A nanobody against a Clostridia anti-sigma factor antagonist

Target, an anti-sigma factor antagonist from Clostridia bacterium: MIRIEHRQDRLVVFLEGELTFYNSSEIKEQIKREITGNEEQLILEFSGLTMIDSSGVGIIISLLKKMNGKDLVVVAPPPKIARVLEITRINQIVPIVGTLDEAYQK

Starting nanobody (VHH): DVQLVESGGGLVQAGGSLGLSCAASGTILSDDVFGWYRQAPGKQREMVATSVNRNRHNYADSAKGRFTISRDNAKNTVYLQMNSLKPEDTAVYYCNYMHFSDLQPPGDYWGQGTQVTVSS

Computed backbone of the complex, before any changes:
Amino acid sequence: MIRIEHRQDRLVVFLEGELTFYNSSEIKEQIKREITGNEEQLILEFSGLTMIDSSGVGIIISLLKKMNGKDLVVVAPPPKIARVLEITRINQIVPIVGTLDEAYQK
Amino acid sequence: DVQLVESGGGLVQAGGSLGLSCAASGTILSDDVFGWYRQAPGKQREMVATSVNRNRHNYADSAKGRFTISRDNAKNTVYLQMNSLKPEDTAVYYCNYMHFSDLQPPGDYWGQGTQVTVSS
Repeated sequence: MIRIEHRQDRLVVFLEGELTFYNSSEIKEQIKREITGNEEQLILEFSGLTMIDSSGVGIIISLLKKMNGKDLVVVAPPPKIARVLEITRINQIVPIVGTLDEAYQK
Repeated sequence: DVQLVESGGGLVQAGGSLGLSCAASGTILSDDVFGWYRQAPGKQREMVATSVNRNRHNYADSAKGRFTISRDNAKNTVYLQMNSLKPEDTAVYYCNYMHFSDLQPPGDYWGQGTQVTVSS
């Protein structure tokens, strides 16, 4: 399940439950439909995420490419999710921060 | 299948500069992730710089302001320009290529590495 909020020049996406090969394409398309080109930042809020696999990780890169040089930040991944992001080295490609306020200060 | 070949390593005096190249061959997608990593003796391999498409680069704190990653997509080549080199930059430098897809397993490819030695 996702909730998408437009906050000025930011798109904030709250993810809850799983982000896996079963649903990643649908979630990716829902987020892409909300990207109008006026956004300077995409925030993926992961605090409600319980599972992510390689297809889910791929969504992060696909969205980063869609942002075309503009900012993408991951917020508050739970420990198990944060470990997957570390193992796949996403944490070395995309900023990961603990709170929405930290993402806003970027 | 992707193959990566690094070149440009060597011996350089502290304060000097060195440019590394990574020629990629095989099935390369434009906008995938390239990176430069290094491993000094007795240490774990660490990220130096990564590039997602031509406009997005990340650097380790130790590299910021001194190193520049760049890409030439026409030549499928990734570069690392290293300036103001220090002895602690001595390491084997590896080129990395990663791709992620919601339709197929992710790919992760490494070069054989090129030695950089910075003398004091």

The target site was largely helical, comprising S54, S55, V57, G58, I61, L64, K65, I87, T88, Q92 and I93, with F21, G69 and R89 in loops. All structures and shifts in binding were computed, and none was checked by experiment. Numbering is sequential along each chain, not by antibody convention. Every change was in the binder, and each mutant was built on and compared with the template, the best design up to then.

Mutant 1. D32->R/R56->E/P106->K altered the charge in every CDR of the starting design, which had no reliable pose and so no assignable contacts. It ranked lower. Its own placement was also uncertain, leaving no structural explanation.

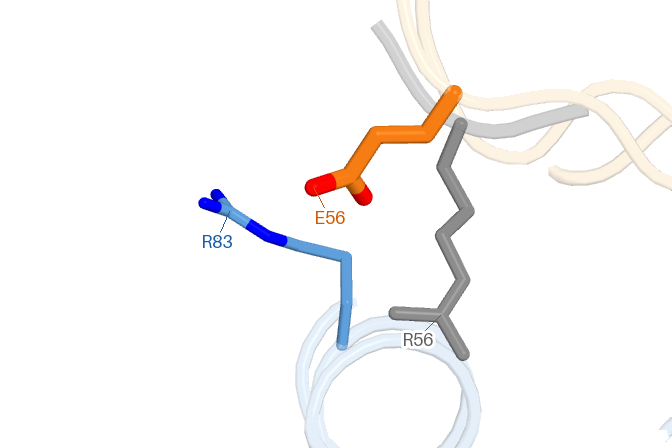
R56->E with target R83, the old binder laid onto the new pose; in close-ups the old side chain is gray, the new one orange and target residues blue. Here and below, any dashes link polar atoms that lie close in one sampled model; the text counts only contacts that most of the models share.

Mutant 2. P106->Y changed CDR3 alone, again with no known contacts to lose. Computed binding went up sharply, and this became the template. A defined pose emerged, with Y106 grazing target S54, T88 and R89. Such light contact hardly explains the gain; removing proline may also have let the loop adopt a better shape.

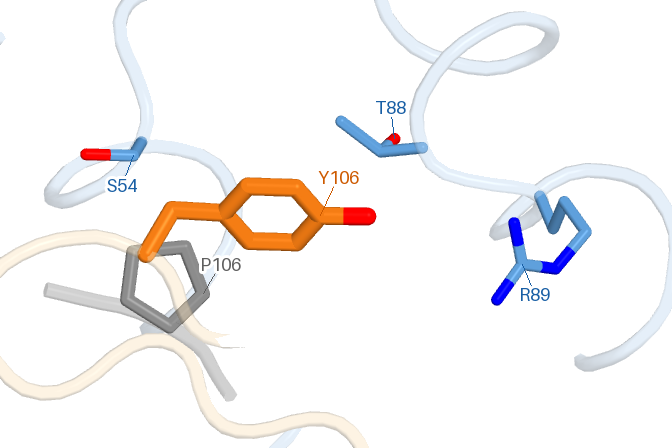
P106->Y with target S54, T88 and R89.

Mutant 3. N96->G removed a CDR3 side chain that hydrogen-bonded to target R89. The mutant ranked far lower. Glycine made no lasting contact, and the pose shifted: binder V33 left target I61, while binder Y37 reached target Q92. The bond to R89 probably helped hold the nanobody in register.

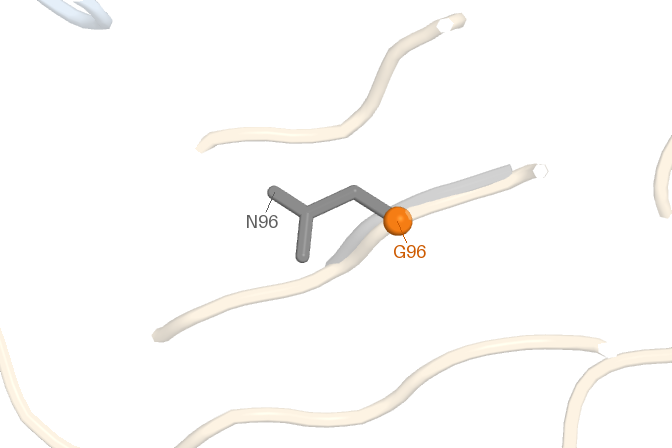
N96->G, with the old binder laid onto the new pose and no target residue near enough to draw.

Mutant 4. V52->L enlarged a CDR2 residue that rested against target L64 and K65. Computed binding went down steeply, and no dependable pose remained. The longer side chain may not have fitted among this template's neighboring residues.

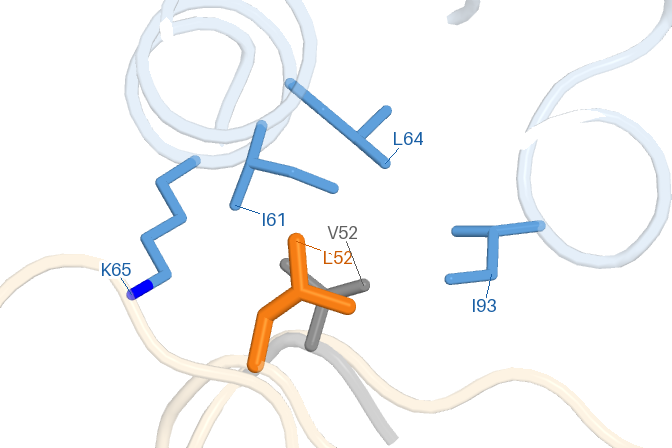
V52->L with target I61, L64, K65 and I93.

Mutant 5. S30->L/N96->D replaced a CDR1 serine whose backbone bonded to target K65, along with the asparagine bonded to target R89. The pair was expected to reduce affinity. D96 formed a salt bridge with R89, but L30 had no steady partner and binder F100 lost its packing on target G58 and T88. Those losses may have outweighed the charge pair, though neither change was tested alone.

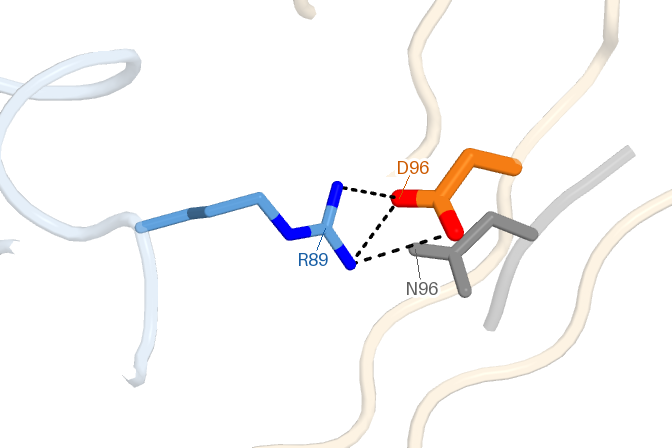
N96->D with target R89.

Mutant 6. N53->D/R56->T/N58->Y reworked CDR2. N53 had brushed target K65, R56 had lain against target L64, and both R56 and N58 had bonded to the backbone of target I93, which N58 also packed against. The ranking was essentially unchanged, and the template stayed. D53 settled against K65 and Y58 covered L64 and I93, while T56 only skimmed target N68 and G69. Added packing seemingly offset the lost hydrogen bonds and a lost salt bridge from binder D32 to K65.

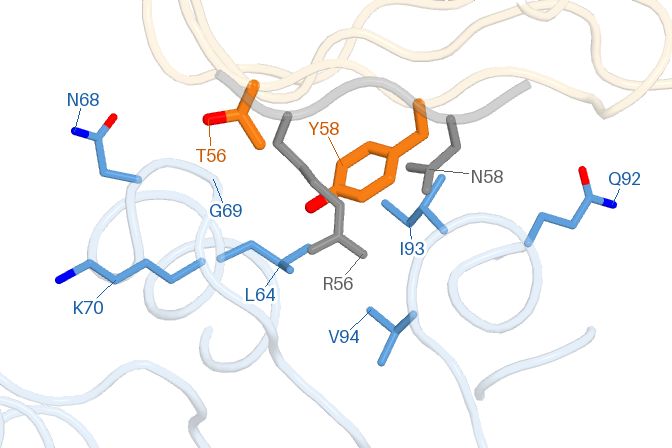
R56->T/N58->Y with target L64, N68, G69 and I93 among the residues drawn.

Mutant 7. D32->V removed the CDR1 acid that held target K65 through a salt bridge and a backbone hydrogen bond. It ranked much lower, with no trustworthy pose. Mutant 6 had lost that bridge at no net cost, so the trouble may have been losing it without compensation, or valine's effect on the loop.

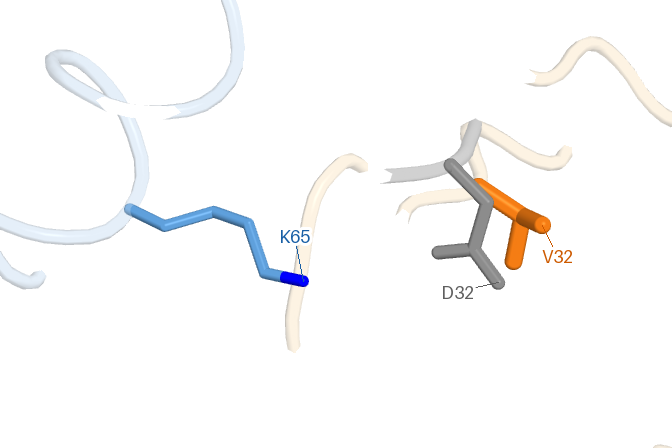
D32->V with target K65.

Mutant 8. N53->D/N58->F/M98->Q changed the residue grazing target K65, the one bonded to target I93, and a CDR3 methionine lying on target R89. Computed binding went up, and all three changes were carried forward. D53 packed on K65, F58 covered target L64 and I93, and Q98 bonded to the backbone of target T88. Binder T50 and V52 gained contact with target I93 and I61, respectively, although the D32 salt bridge was lost. An aromatic ring plausibly suited this hydrophobic patch, but mutant 6 had one too, so the credit cannot go to F58 alone.

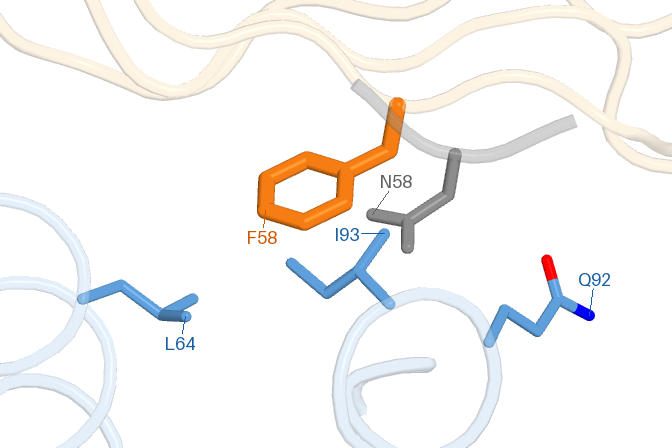
N58->F with target L64, Q92 and I93.

Mutant 9. R56->K/F100->Y/Y106->L involved three packing residues: R56 on target G69, F100 on target V57, G58, I61 and T88, and Y106 on target S54 and T88. The set was expected to reduce affinity greatly. K56 added target L64, and Y100 bonded to the T88 backbone and reached target I90 but left G58. L106 kept only T88. Despite new contacts from binder D102, a hydroxyl in a nonpolar spot or the loss of the ring at 106 may have been too costly.

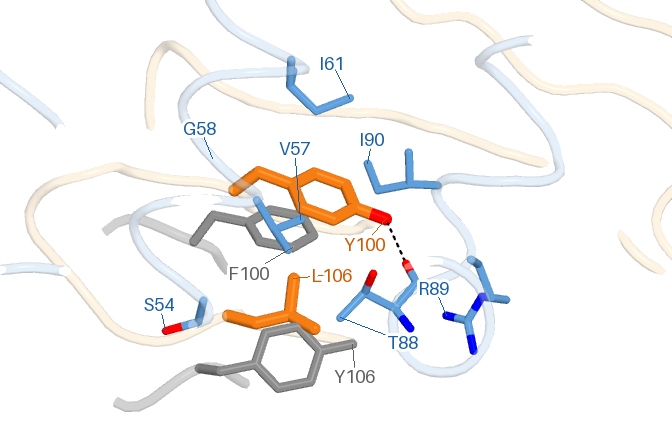
F100->Y/Y106->L with target S54, V57, G58, I61, T88, R89 and I90.

Mutant 10. V52->H/N96->L/Y106->E replaced the residues touching target I61, R89 and the S54/T88 pair, respectively. It ranked far below the template and could not be placed with confidence. Any of the three might have been responsible: histidine brought polarity to a hydrophobic patch, leucine could not hydrogen-bond to R89, and glutamate swapped a ring for a charge.

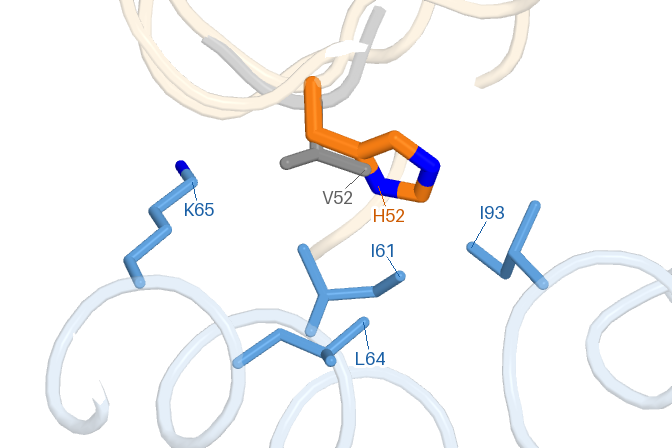
V52->H, laid onto the earlier design's pose, with target I61, L64, K65 and I93.

Mutant 11. D102->G/L103->P altered CDR3 where D102 leaned on target F21 and L103 had no stable contact. This mutant ranked higher and became the template. P103 took over the packing on F21, and the G102 backbone bonded to target S55. Glycine and proline may have favored a turn that set a nonpolar ring, rather than an acid, against the phenylalanine.

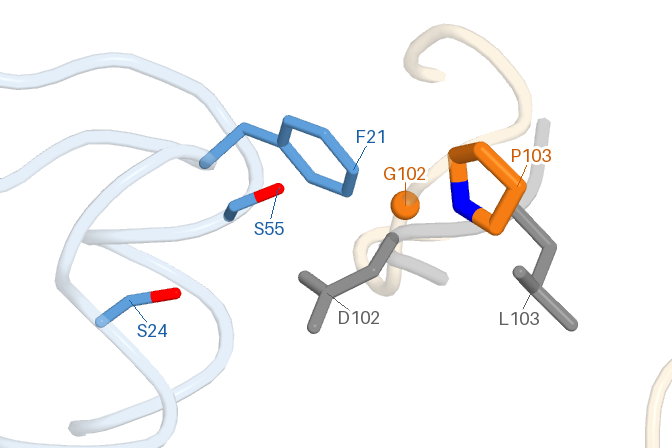
D102->G/L103->P with target F21, S24 and S55.

Mutant 12. V52->L/R56->T changed CDR2 residues that lay on target I61 and G69, respectively. Computed binding held about level, so the template was kept. L52 spread over target I61, L64, K65 and I93, and T56 touched K65. Unlike in mutant 4, leucine was accommodated, perhaps because its surroundings had changed; the loss of R56 may have masked a benefit.

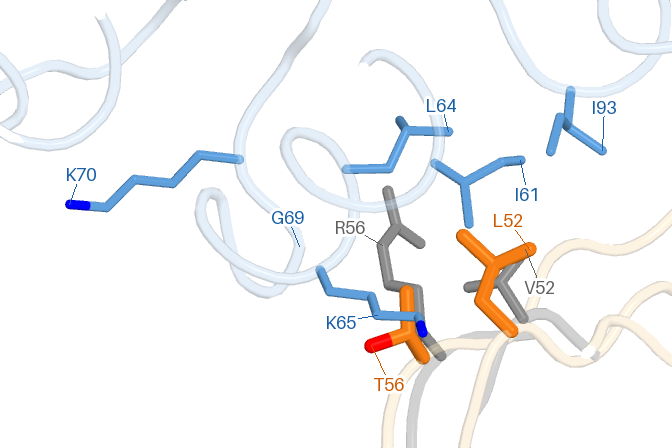
V52->L/R56->T with target I61, L64, K65, G69, K70 and I93.

Mutant 13. F100->Y/Y106->V/D108->V changed both CDR3 rings, which covered target S54, V57, G58, I61 and T88 between them, and an acid salt-bridged to target R89. The ranking fell a long way, and the pose became uncertain. Valine could replace neither the ring nor the charge, so the damage could not be pinned on Y100.

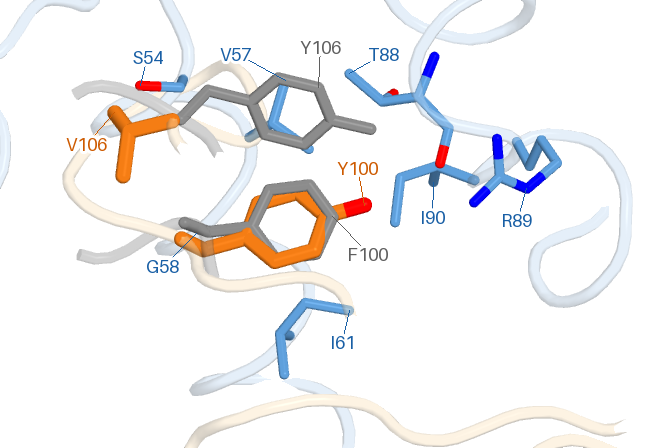
F100->Y/Y106->V, laid onto the earlier design's pose, with target S54, V57, G58, I61, T88, R89 and I90.

Mutant 14. F100->N/Y106->Q put amides in place of the same rings, F100 on target V57, G58, I61 and T88 and Y106 on target S54 and T88. Computed binding went far down. No convincing pose survived, probably because smaller, polar groups could not cover that surface.

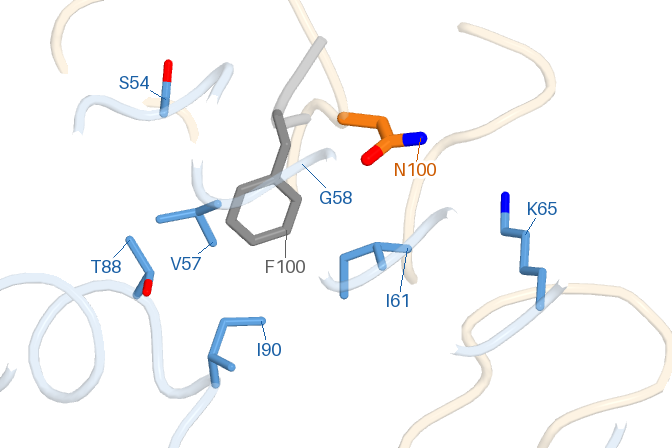
F100->N, laid onto the earlier design's pose, with target V57, G58, I61 and T88 among the residues drawn.

Mutant 15. V52->L/Q104->R/G107->Q combined a change at the valine on target I61 with two at CDR3 positions that had no steady contacts. It was expected to enhance affinity and replaced the template. L52 packed on target I61, L64 and K65 and made a backbone bond to K65, while binder F100 gained target S54. R104 and Q107 found no lasting partners. Fuller hydrophobic coverage was a likely contributor, but indirect effects of the CDR3 changes could not be excluded.

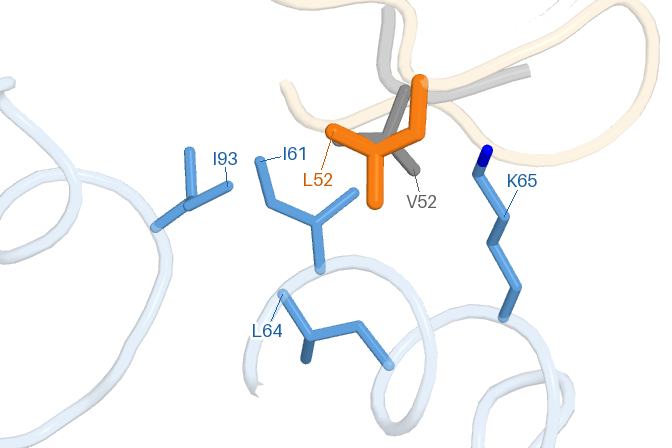
V52->L with target I61, L64, K65 and I93.

Mutant 16. D31->Y/L52->Q/F100->A replaced a CDR1 residue just touching target K65, the leucine on target I61, L64 and K65, and the phenylalanine spanning target S54, V57, G58, I61 and T88, whose backbone bonded to S54 and S55. It ranked much lower and lacked a credible pose. Removing hydrophobic bulk at both 52 and 100 was the probable cause.

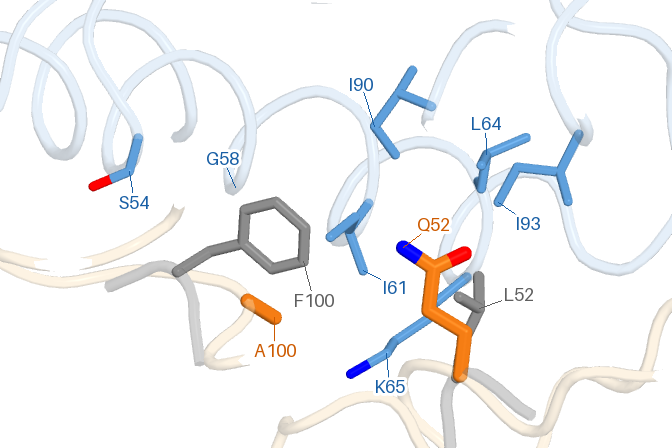
F100->A/L52->Q, laid onto the earlier design's pose, with target S54, G58, I61, L64, K65, I90 and I93.

The best design was mutant 15, which ranked far above the start and had a confidently predicted interface. It carried V52->L/N53->D/N58->F/M98->Q/D102->G/L103->P/Q104->R/P106->Y/G107->Q.

Final sequence: DVQLVESGGGLVQAGGSLGLSCAASGTILSDDVFGWYRQAPGKQREMVATSLDRNRHFYADSAKGRFTISRDNAKNTVYLQMNSLKPEDTAVYYCNYQHFSGPRPYQDYWGQGTQVTVSS

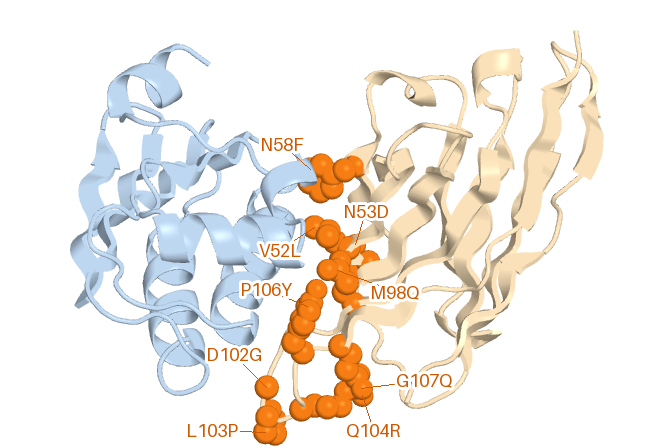
The whole final complex, with the target pale blue, the binder pale orange and side chains that differ from the start as orange spheres.

The predictions favored nonpolar cover for the target's helices: binder F100 over V57, G58, I61 and T88, and binder L52 and F58, helped by V33 and T50, over I61, L64 and I93. Leucine at 52 depended on its context. In CDR3 they favored Y106 beside target S54 and T88, Q98 bonded to the T88 backbone, and G102 and P103 against target S55 and F21. Target R89 was best served by polar and acidic partners, binder N96, Y37 and D108, with binder W110 packed alongside.

The predictions argued against stripping the polar side chain from binder position 96, putting valine at 32, placing polar residues at 52, or replacing F100 or Y106, although the last two warnings rested on combined changes. New salt bridges did not rescue mutants that gave up packing.